The target was a bacterial RNA-binding S4 domain-containing protein.

Target sequence: MSMPKTPHVVIISEEPIRLGQFFKLANLAQDGLDAKRVIQQGDVLVNGVLEIRRGRKLGHGDQVKLQDALYLIQLVTNGEIEKG

Starting minibinder: SEIARLERRLRRLRRLAARARRLNPAVFEKFYRIYEAEPEGGEGADELTENISPEEHEIMVIVFFFVQTRRRLAAARQ

Predicted structure:
């Protein structure tokens, strides 16, 4: 049984960012090989859908799930958070 | 064993791949060629699979794992 969890908000300054870049930004991977392995094992969902591409483009309002952790991407431009 | 695990996974993926090919042979063949050339994926494959529909995305995932598993099994048997 999973603990109740709150999505981790990840702030980006420009969209899109690629899923591989997201892993580095969010400290989910130690290096590019680790990110590749996790993404290509089928452990990553983007907006609830399995994703295998490190180059998958992400933007404001996208959600990434890895195992039990959920991440919400928010774009902030000139100090504003974009509404999804 | 690893070979037995890969063989079991490939049997399941072969069924999924056959169904995907029947439903949309053109999309299946497109992705098959992409991942046969780059079995581990990569920037080229990612670019060629941009802006695809949810149906195409499902086929892409099936093809990726089908090609990857076939290659891993071949390597494990060497």
């Amino acid at each position: 049984m999973s603990m109740p969890k709150t999505p981790h908000v990840v702030i980006i300054s420009e969209e899109p960012i690629r899923l591989g870049q997201f892993f580095k930004l969010a400290n989910l991977a130690q290096d590019g090989l680790d990110a590749k392995r996790v993404i290509q094992q089928g452990d990553v969902l983007v907006n609830g859908v399995l994703e295998i591409r490190r180059g998958r483009k992400l933007g404001h309002g996208d959600q990434v799930k890895l195992q039990d952790a959920l991440y919400l991407i928010q774009l902030v431009t000139n100090g504003e958070i974009e509404k999804g | 064993s690893e070979i037995a695990r890969l063989e079991r996974r490939l049997r399941r993926l072969r069924r999924l791949a056959a169904r995907a090919r029947r439903l949309n042979p053109a999309v299946f063949e497109k992705f098959y060629r992409i991942y046969e050339a780059e079995p581990e994926g990569g920037e080229g494959a990612d670019e060629l699979t941009e802006n695809i529909s949810p149906e195409e995305h499902e086929i892409m995932v099936i093809v990726f794992f089908f090609v990857q598993t076939r290659r891993r099994l071949a390597a494990a048997r060497q």

Every structure and every effect on binding described here came from computation, not from measurement.

The first step made the change Gln68→Arg in the binder's fourth helix, where the glutamine had only grazed target Gln40. The variant was predicted to bind more tightly and became the parent sequence. Arg68 formed a hydrogen bond to the backbone of target Gln40, probably because its longer side chain could reach the carbonyl oxygen. The backbone of binder Glu40 also gained a hydrogen bond to target Lys36.

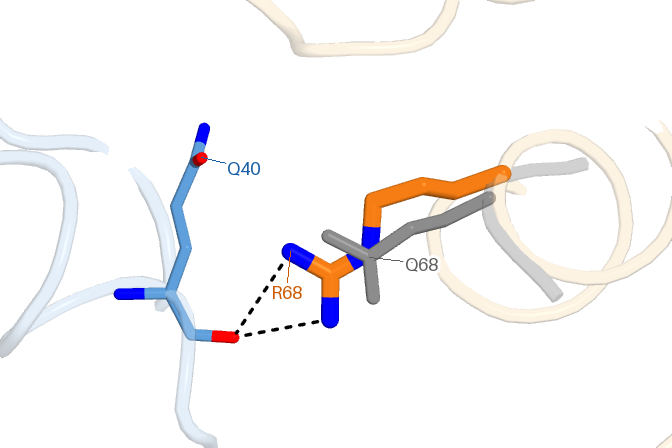
Gln68→Arg beside target Gln40, with the old side chain in gray, the new one in orange and the target in blue. In every panel, a dashed line is a polar contact in that particular model; the text follows the consensus of the predictions, so the two can differ.

Next came Glu50→Leu + Phe64→Val. Binder Glu50, in a loop, had formed a salt bridge with target Lys57, while Phe64 on the fourth helix had rested against target Gln40 and Ile52. The pair was expected to reduce affinity sharply and was dropped. No reliable bound arrangement emerged. Losing a charge pair and shrinking a large hydrophobic contact could each have contributed.

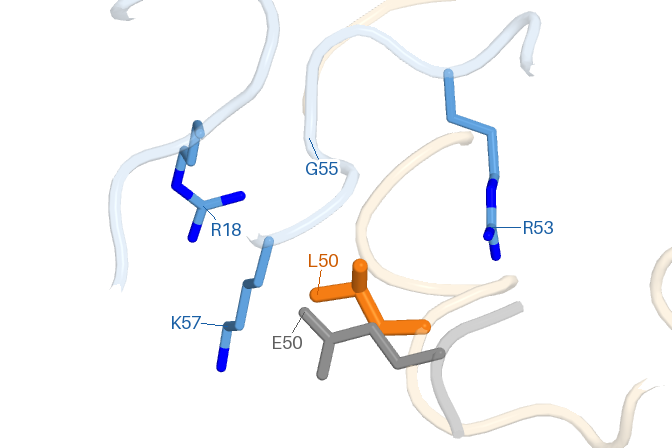
Glu50→Leu with target Arg18, Arg53, Gly55 and Lys57.

Met60→Arg replaced a fourth-helix residue that had lain against target Ile52 and Arg53. This was predicted to impair binding severely, so the parent sequence stood. Arg60 still touched target Arg53, but put one positive charge beside another, a likely penalty where a neutral side chain had fitted. Binder Glu40 and Thr49 lost their backbone hydrogen bonds to target Lys36 and Arg53, respectively, and a new salt bridge from binder Glu47 to target Arg18 did not compensate.

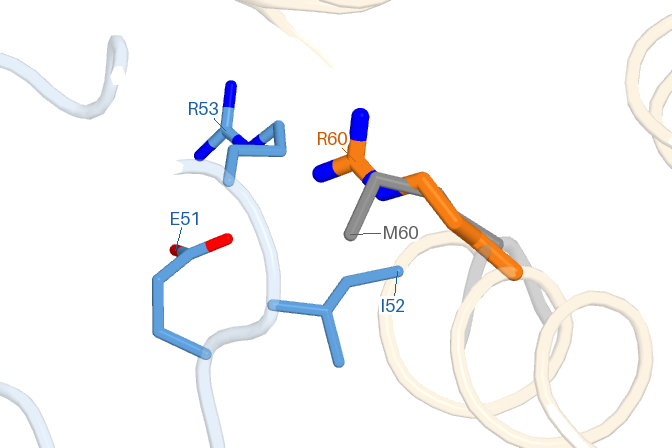
Met60→Arg with target Glu51, Ile52 and Arg53.

In the binder's second helix, Tyr35→Ser altered a residue that had only brushed target Ile52 and Arg53. The variant was predicted to bind much more weakly and was not kept. Ser35 made no lasting target contact, and binder Thr49 gained a hydrogen bond to target Arg53. These contacts did not explain so large an effect; the aromatic ring may have supported the binder's fold or neighbouring interface side chains.

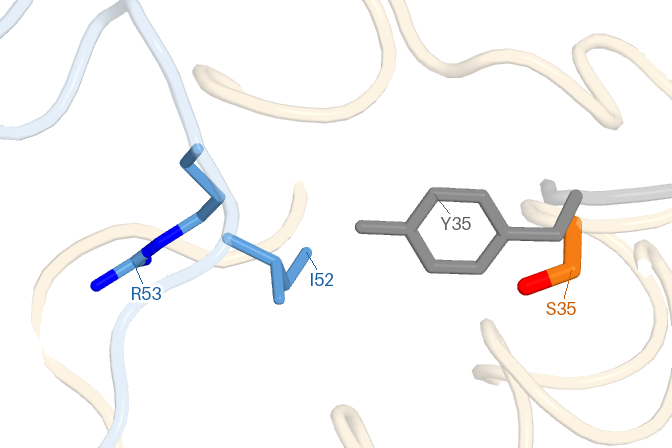
Tyr35→Ser with target Ile52 and Arg53.

The following step combined Asp46→Lys + Val61→Ile. Asp46, in the binder's third helix, had sat against target Arg53 and Gly55 and hydrogen-bonded to the latter's backbone, while binder Val61 had touched target Leu50. A large loss of affinity was expected, and neither change was retained. Ile61 still met target Leu50, but Lys46 had no stable partner, and the salt bridge from binder Glu50 to target Lys57 disappeared. Binder His57 also shifted its hydrogen bond from the backbone of target Leu50 to target Glu51. Lysine plausibly suited this basic stretch of the target poorly, although its effect was not isolated.

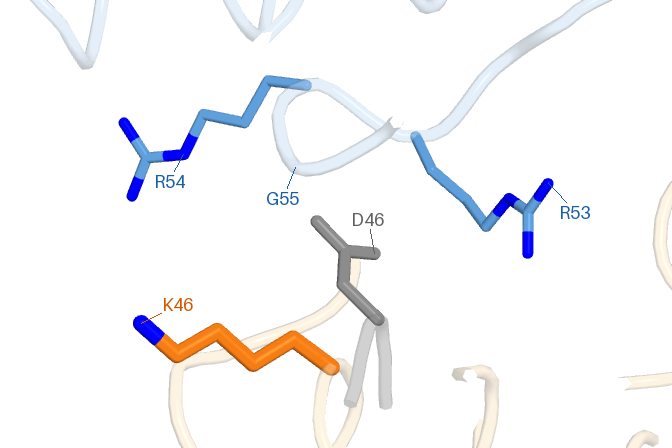
Asp46→Lys with target Arg53, Arg54 and Gly55.

Glu40→Ala + Gly42→Gln changed a binder loop, where the backbone of Glu40 had hydrogen-bonded to target Lys36 and Gln40, and Gly42 had lightly touched that lysine. Together they were predicted to impair binding greatly and were discarded. Ala40 lost both bonds, and Gln42 remained a marginal contact, though binder Glu43 gained a salt bridge to target Arg54. Since alanine can make the same backbone bonds as glutamate, their loss suggested a shift in the loop's shape or placement.

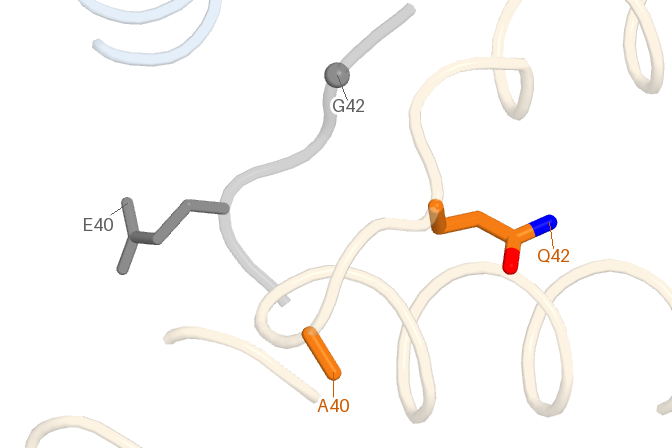
Glu40→Ala + Gly42→Gln, with the old binder laid onto the new pose and no target residue near enough to be drawn.

Glu43→Asp + Gly44→Glu involved two third-helix residues, neither of which had made a consistent target contact. The combination was expected to enhance affinity, and both changes joined Arg68 in the parent sequence. Asp43 formed a salt bridge with target Arg54, and binder Asp46 gained a hydrogen bond to that arginine's backbone, while binder Glu40 lost its bond to target Lys36. The shorter acid may have placed its charge better. Glu44 did not engage the target, but could have steadied the helix or added favourable negative charge, so the credit could not be divided.

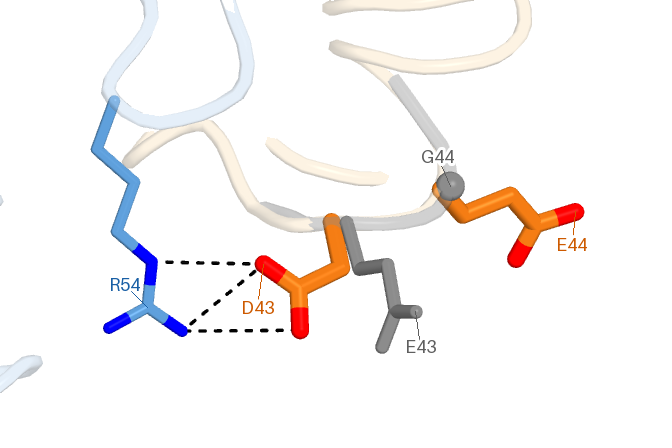
Glu43→Asp + Gly44→Glu with target Arg54.

Glu50→Gln + Val61→Ala revisited the binder's salt bridge to target Lys57 and its hydrophobic contact with target Leu50. This design was predicted to bind far more weakly, leaving the parent sequence in place. Gln50 lay against target Lys57 and hydrogen-bonded to the backbone of target Gly55, while Ala61 scarcely reached target Leu50. Binder Glu47 took over the salt bridge, but binder Asp46 lost its bond to the backbone of target Arg54. Thinner packing, the missing charge or both probably outweighed the replacement contacts.

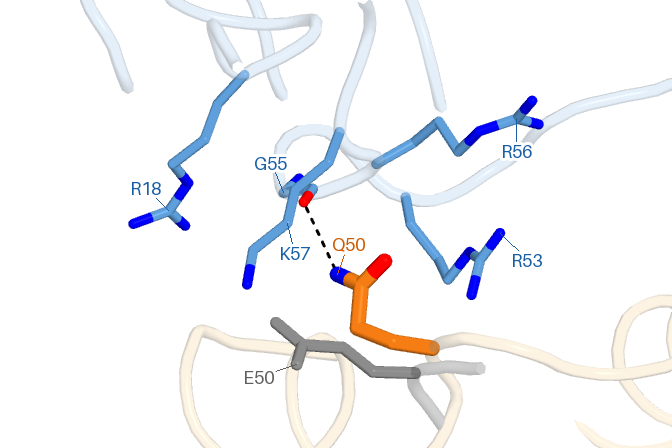
Glu50→Gln with target Arg18, Arg53, Gly55, Arg56 and Lys57.

In Asp43→Ser + Met60→Val, the aspartate had paired with target Arg54 and the methionine had covered target Ile52 and Arg53. The changes were expected to reduce affinity greatly and were set aside. Neither new residue held a target contact, and binder Asp46 lost contacts with target Arg53 and Arg54, although binder His57 gained some with target Glu51 and Arg53. Serine lacked the charge for a salt bridge, and valine was probably too short to fill methionine's place.

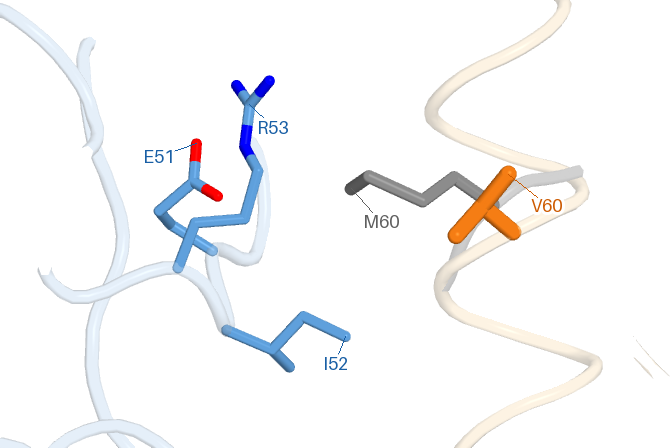
Met60→Val with target Glu51, Ile52 and Arg53.

Glu40→Asp + Thr49→Trp changed two binder residues that had hydrogen-bonded through their backbones, to target Gln40 and Arg53 respectively. The step was predicted to impair binding heavily and was not carried forward. Both bonds survived, Asp40 added contacts with target Lys36 that included a salt bridge, and Trp49 leaned on target Arg53. However, binder Asp46 lost its bonds to the backbone of target Arg54 and Gly55, and binder Gly41 lost its backbone bond to target Lys36. The new contacts may have come at the cost of a better-fitting hydrogen-bond network.

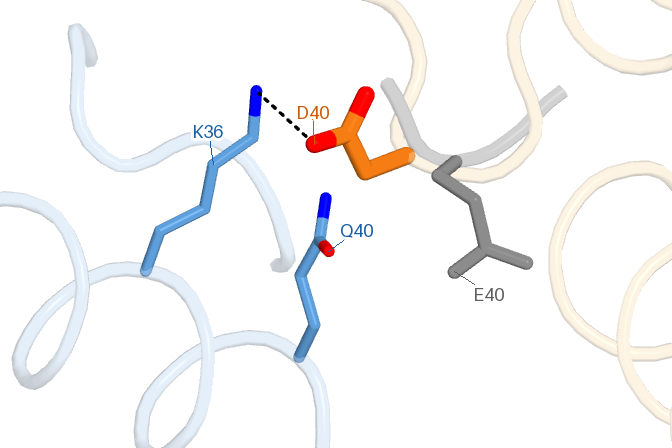
Glu40→Asp with target Lys36 and Gln40.

Gly41→Pro replaced the binder loop residue whose backbone had bonded to target Lys36. Predicted affinity was essentially unchanged, and the parent sequence kept its glycine. The Pro41 backbone bonded to both target Lys36 and Gln40, while binder Glu40 switched its backbone bond from target Gln40 to Lys36. The loop apparently accommodated the more rigid residue by redistributing similar interactions.

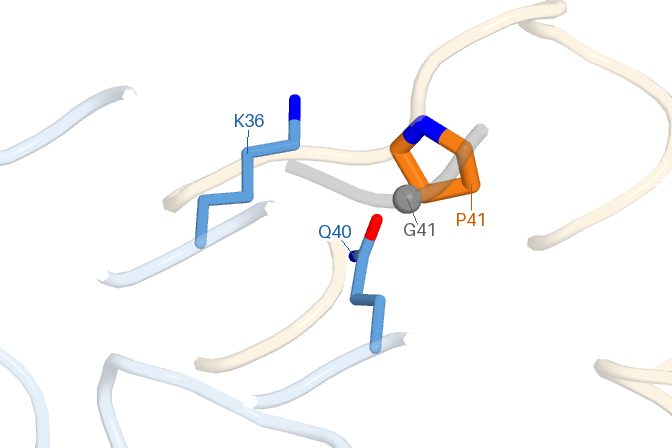
Gly41→Pro with target Lys36 and Gln40.

Tyr35→Leu + Met60→Ala altered two binder residues facing target Ile52 and Arg53, which the tyrosine had skimmed and the methionine had pressed against. The result was predicted to bind much more weakly and was rejected. The complex could not be modelled with confidence. Removing bulk from both positions may have hollowed out the surface that received those target side chains.

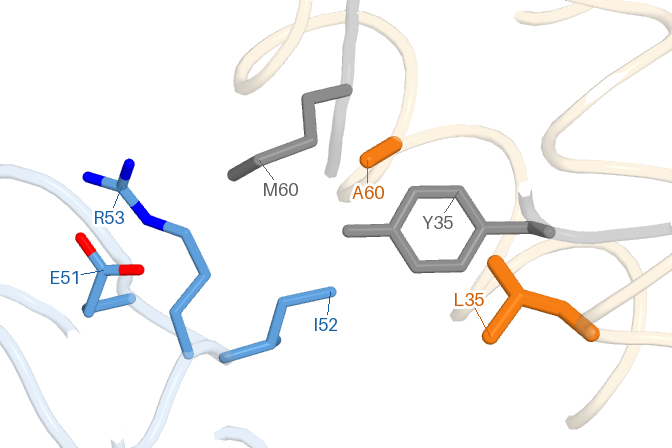
Tyr35→Leu + Met60→Ala with target Glu51, Ile52 and Arg53.

The single change Phe64→Leu exchanged the binder ring that had contacted target Gln40 and Ile52 for an aliphatic side chain. It was expected to reduce affinity steeply, and phenylalanine stayed. There was no dependable pose from which to read new contacts. Hydrophobicity alone seemed insufficient here, and the ring's size or flat face probably mattered.

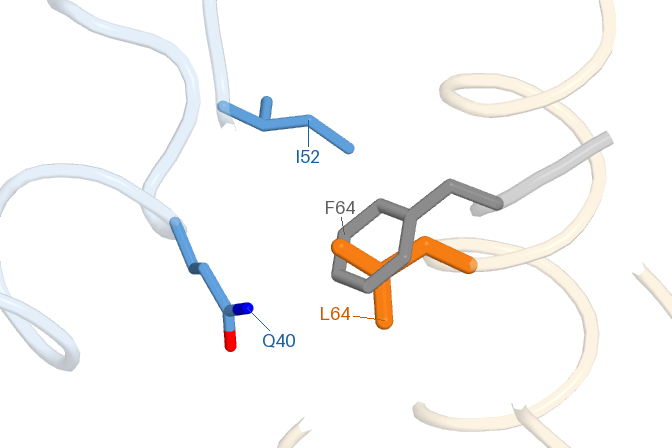
Phe64→Leu with target Gln40 and Ile52.

Phe64→Trp + Phe65→Tyr changed adjacent binder rings that had both met target Ile52, with Phe64 also touching target Gln40. The pair was predicted to impair binding severely and was not adopted. Trp64 kept the same partners, but Tyr65 contacted target Leu50 instead of Ile52, and binder Arg68 lost its bond to the backbone of target Gln40. The larger ring or the added hydroxyl may have disturbed a close fit.

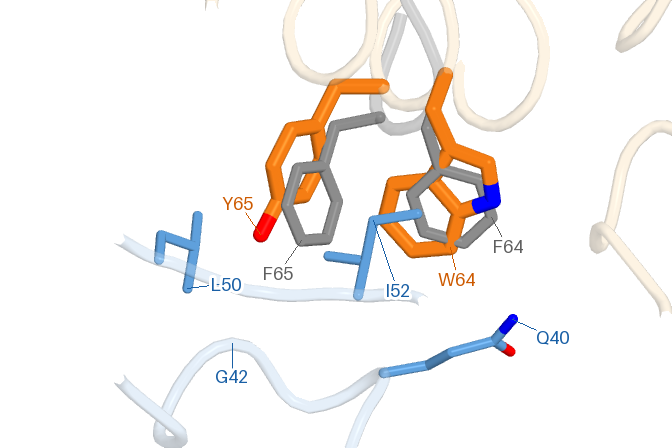
Phe64→Trp + Phe65→Tyr with target Gln40, Gly42, Leu50 and Ile52.

Asp43→Glu + Arg68→Gln restored two starting residues, replacing the binder side chains that had engaged target Arg54 and the backbone of target Gln40. The variant was predicted to bind more weakly, so the parent sequence was retained. Glu43 had no persistent contact and Gln68 only grazed target Gln40, while binder Asp46 lost its bond to the backbone of target Arg54. Because binder Glu44 was still present, it appeared unable to sustain the combined earlier gains by itself.

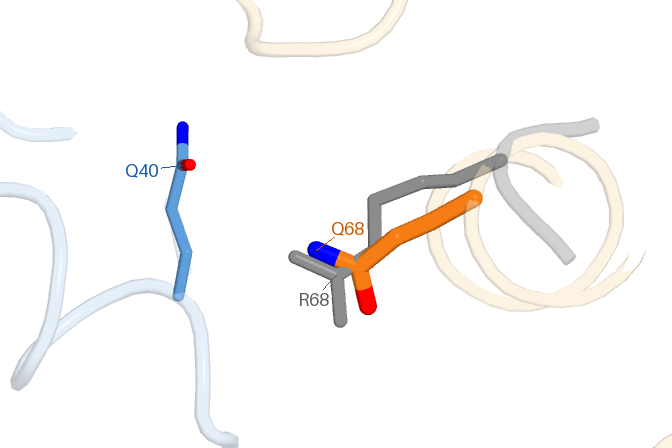
Arg68→Gln with target Gln40.

Glu40→Tyr + Gly42→Trp put aromatic residues in the binder loop, where Glu40 had made a backbone bond to target Gln40 and Gly42 had just reached target Lys36. These changes were expected to reduce affinity by a wide margin and were dropped. Trp42 settled against target Lys36 and Gln40, but Tyr40 held no contact and binder Gly41 lost its bond to target Lys36. Added bulk, or the loss of glycine's flexibility, may have displaced the loop backbone.

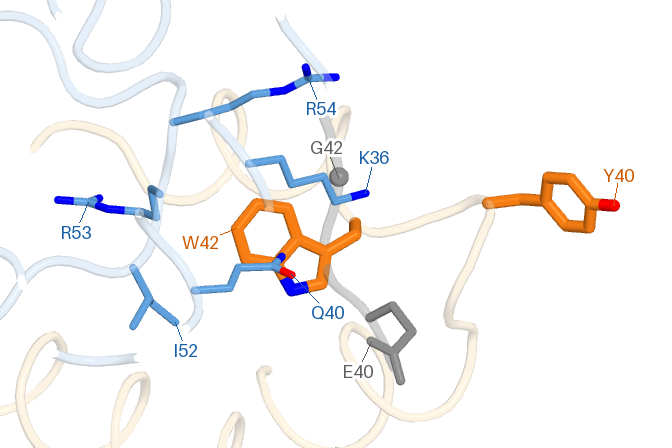
Glu40→Tyr + Gly42→Trp with target Lys36, Gln40, Ile52, Arg53 and Arg54.

Glu50→Gln + Met60→Asp neutralised the binder's partner for target Lys57 and placed an acid where methionine had met target Ile52 and Arg53. The design was predicted to bind far more weakly and was not kept. No trustworthy pose was obtained. Despite the nearby target arginine, a short, charged aspartate was probably a poor substitute for hydrophobic packing, though the change at binder position 50 could also have contributed.

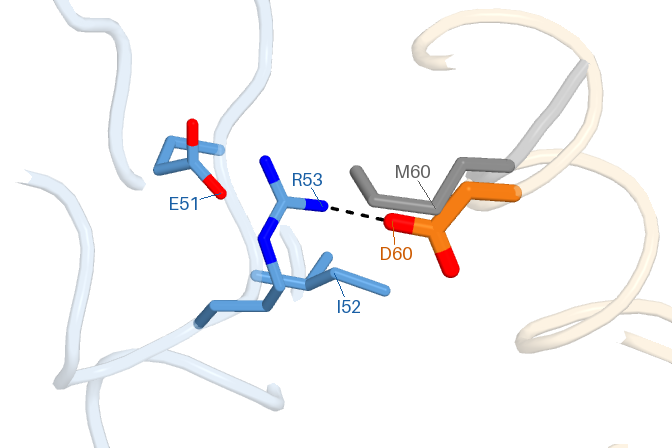
Met60→Asp with target Glu51, Ile52 and Arg53.

The best design overall carried Glu43→Asp + Gly44→Glu + Gln68→Arg. It was predicted to bind more tightly than the starting minibinder, and its interface was modelled with confidence.

Final sequence: SEIARLERRLRRLRRLAARARRLNPAVFEKFYRIYEAEPEGGDEADELTENISPEEHEIMVIVFFFVRTRRRLAAARQ

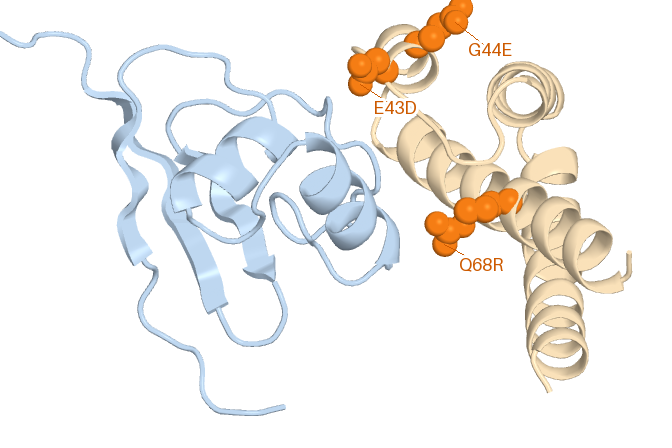
The whole final complex, with the target in pale blue, the binder in pale orange and the side chains that differ from the start as orange spheres.

The predictions favoured a binder that covered target Leu50, Ile52 and the adjoining Gln40 and Arg53 with closely fitted hydrophobic side chains: Met60, Val61, Phe64 and Phe65. Single changes gave the clearest support for keeping binder Met60, Phe64 and Tyr35, the last despite its slight target contact. Around this patch, the preferred design offered acids to the basic stretch from target Arg53 to Lys57. Binder Asp43 and Glu50 made salt bridges there and Asp46 bonded to the target backbone, although the evidence for each came from paired changes. Arginine was favoured over glutamine at binder position 68, where it reached the backbone of target Gln40. Further hydrogen bonds came from binder His57 and the backbones of binder Glu40, Gly41 and Thr49.

On the binder, the predictions argued against charged or short side chains at position 60 and smaller aliphatic ones at 64. With less certainty about the individual cause, they also disfavoured lysine at 46, tryptophan at 49, loss of the acid at 50, larger aromatics at 64 and 65, and joint replacement of Glu40 and Gly42, whereas proline at 41 was tolerated. Extra contacts did not improve predicted binding when they came at the expense of the central packing or of several existing backbone hydrogen bonds.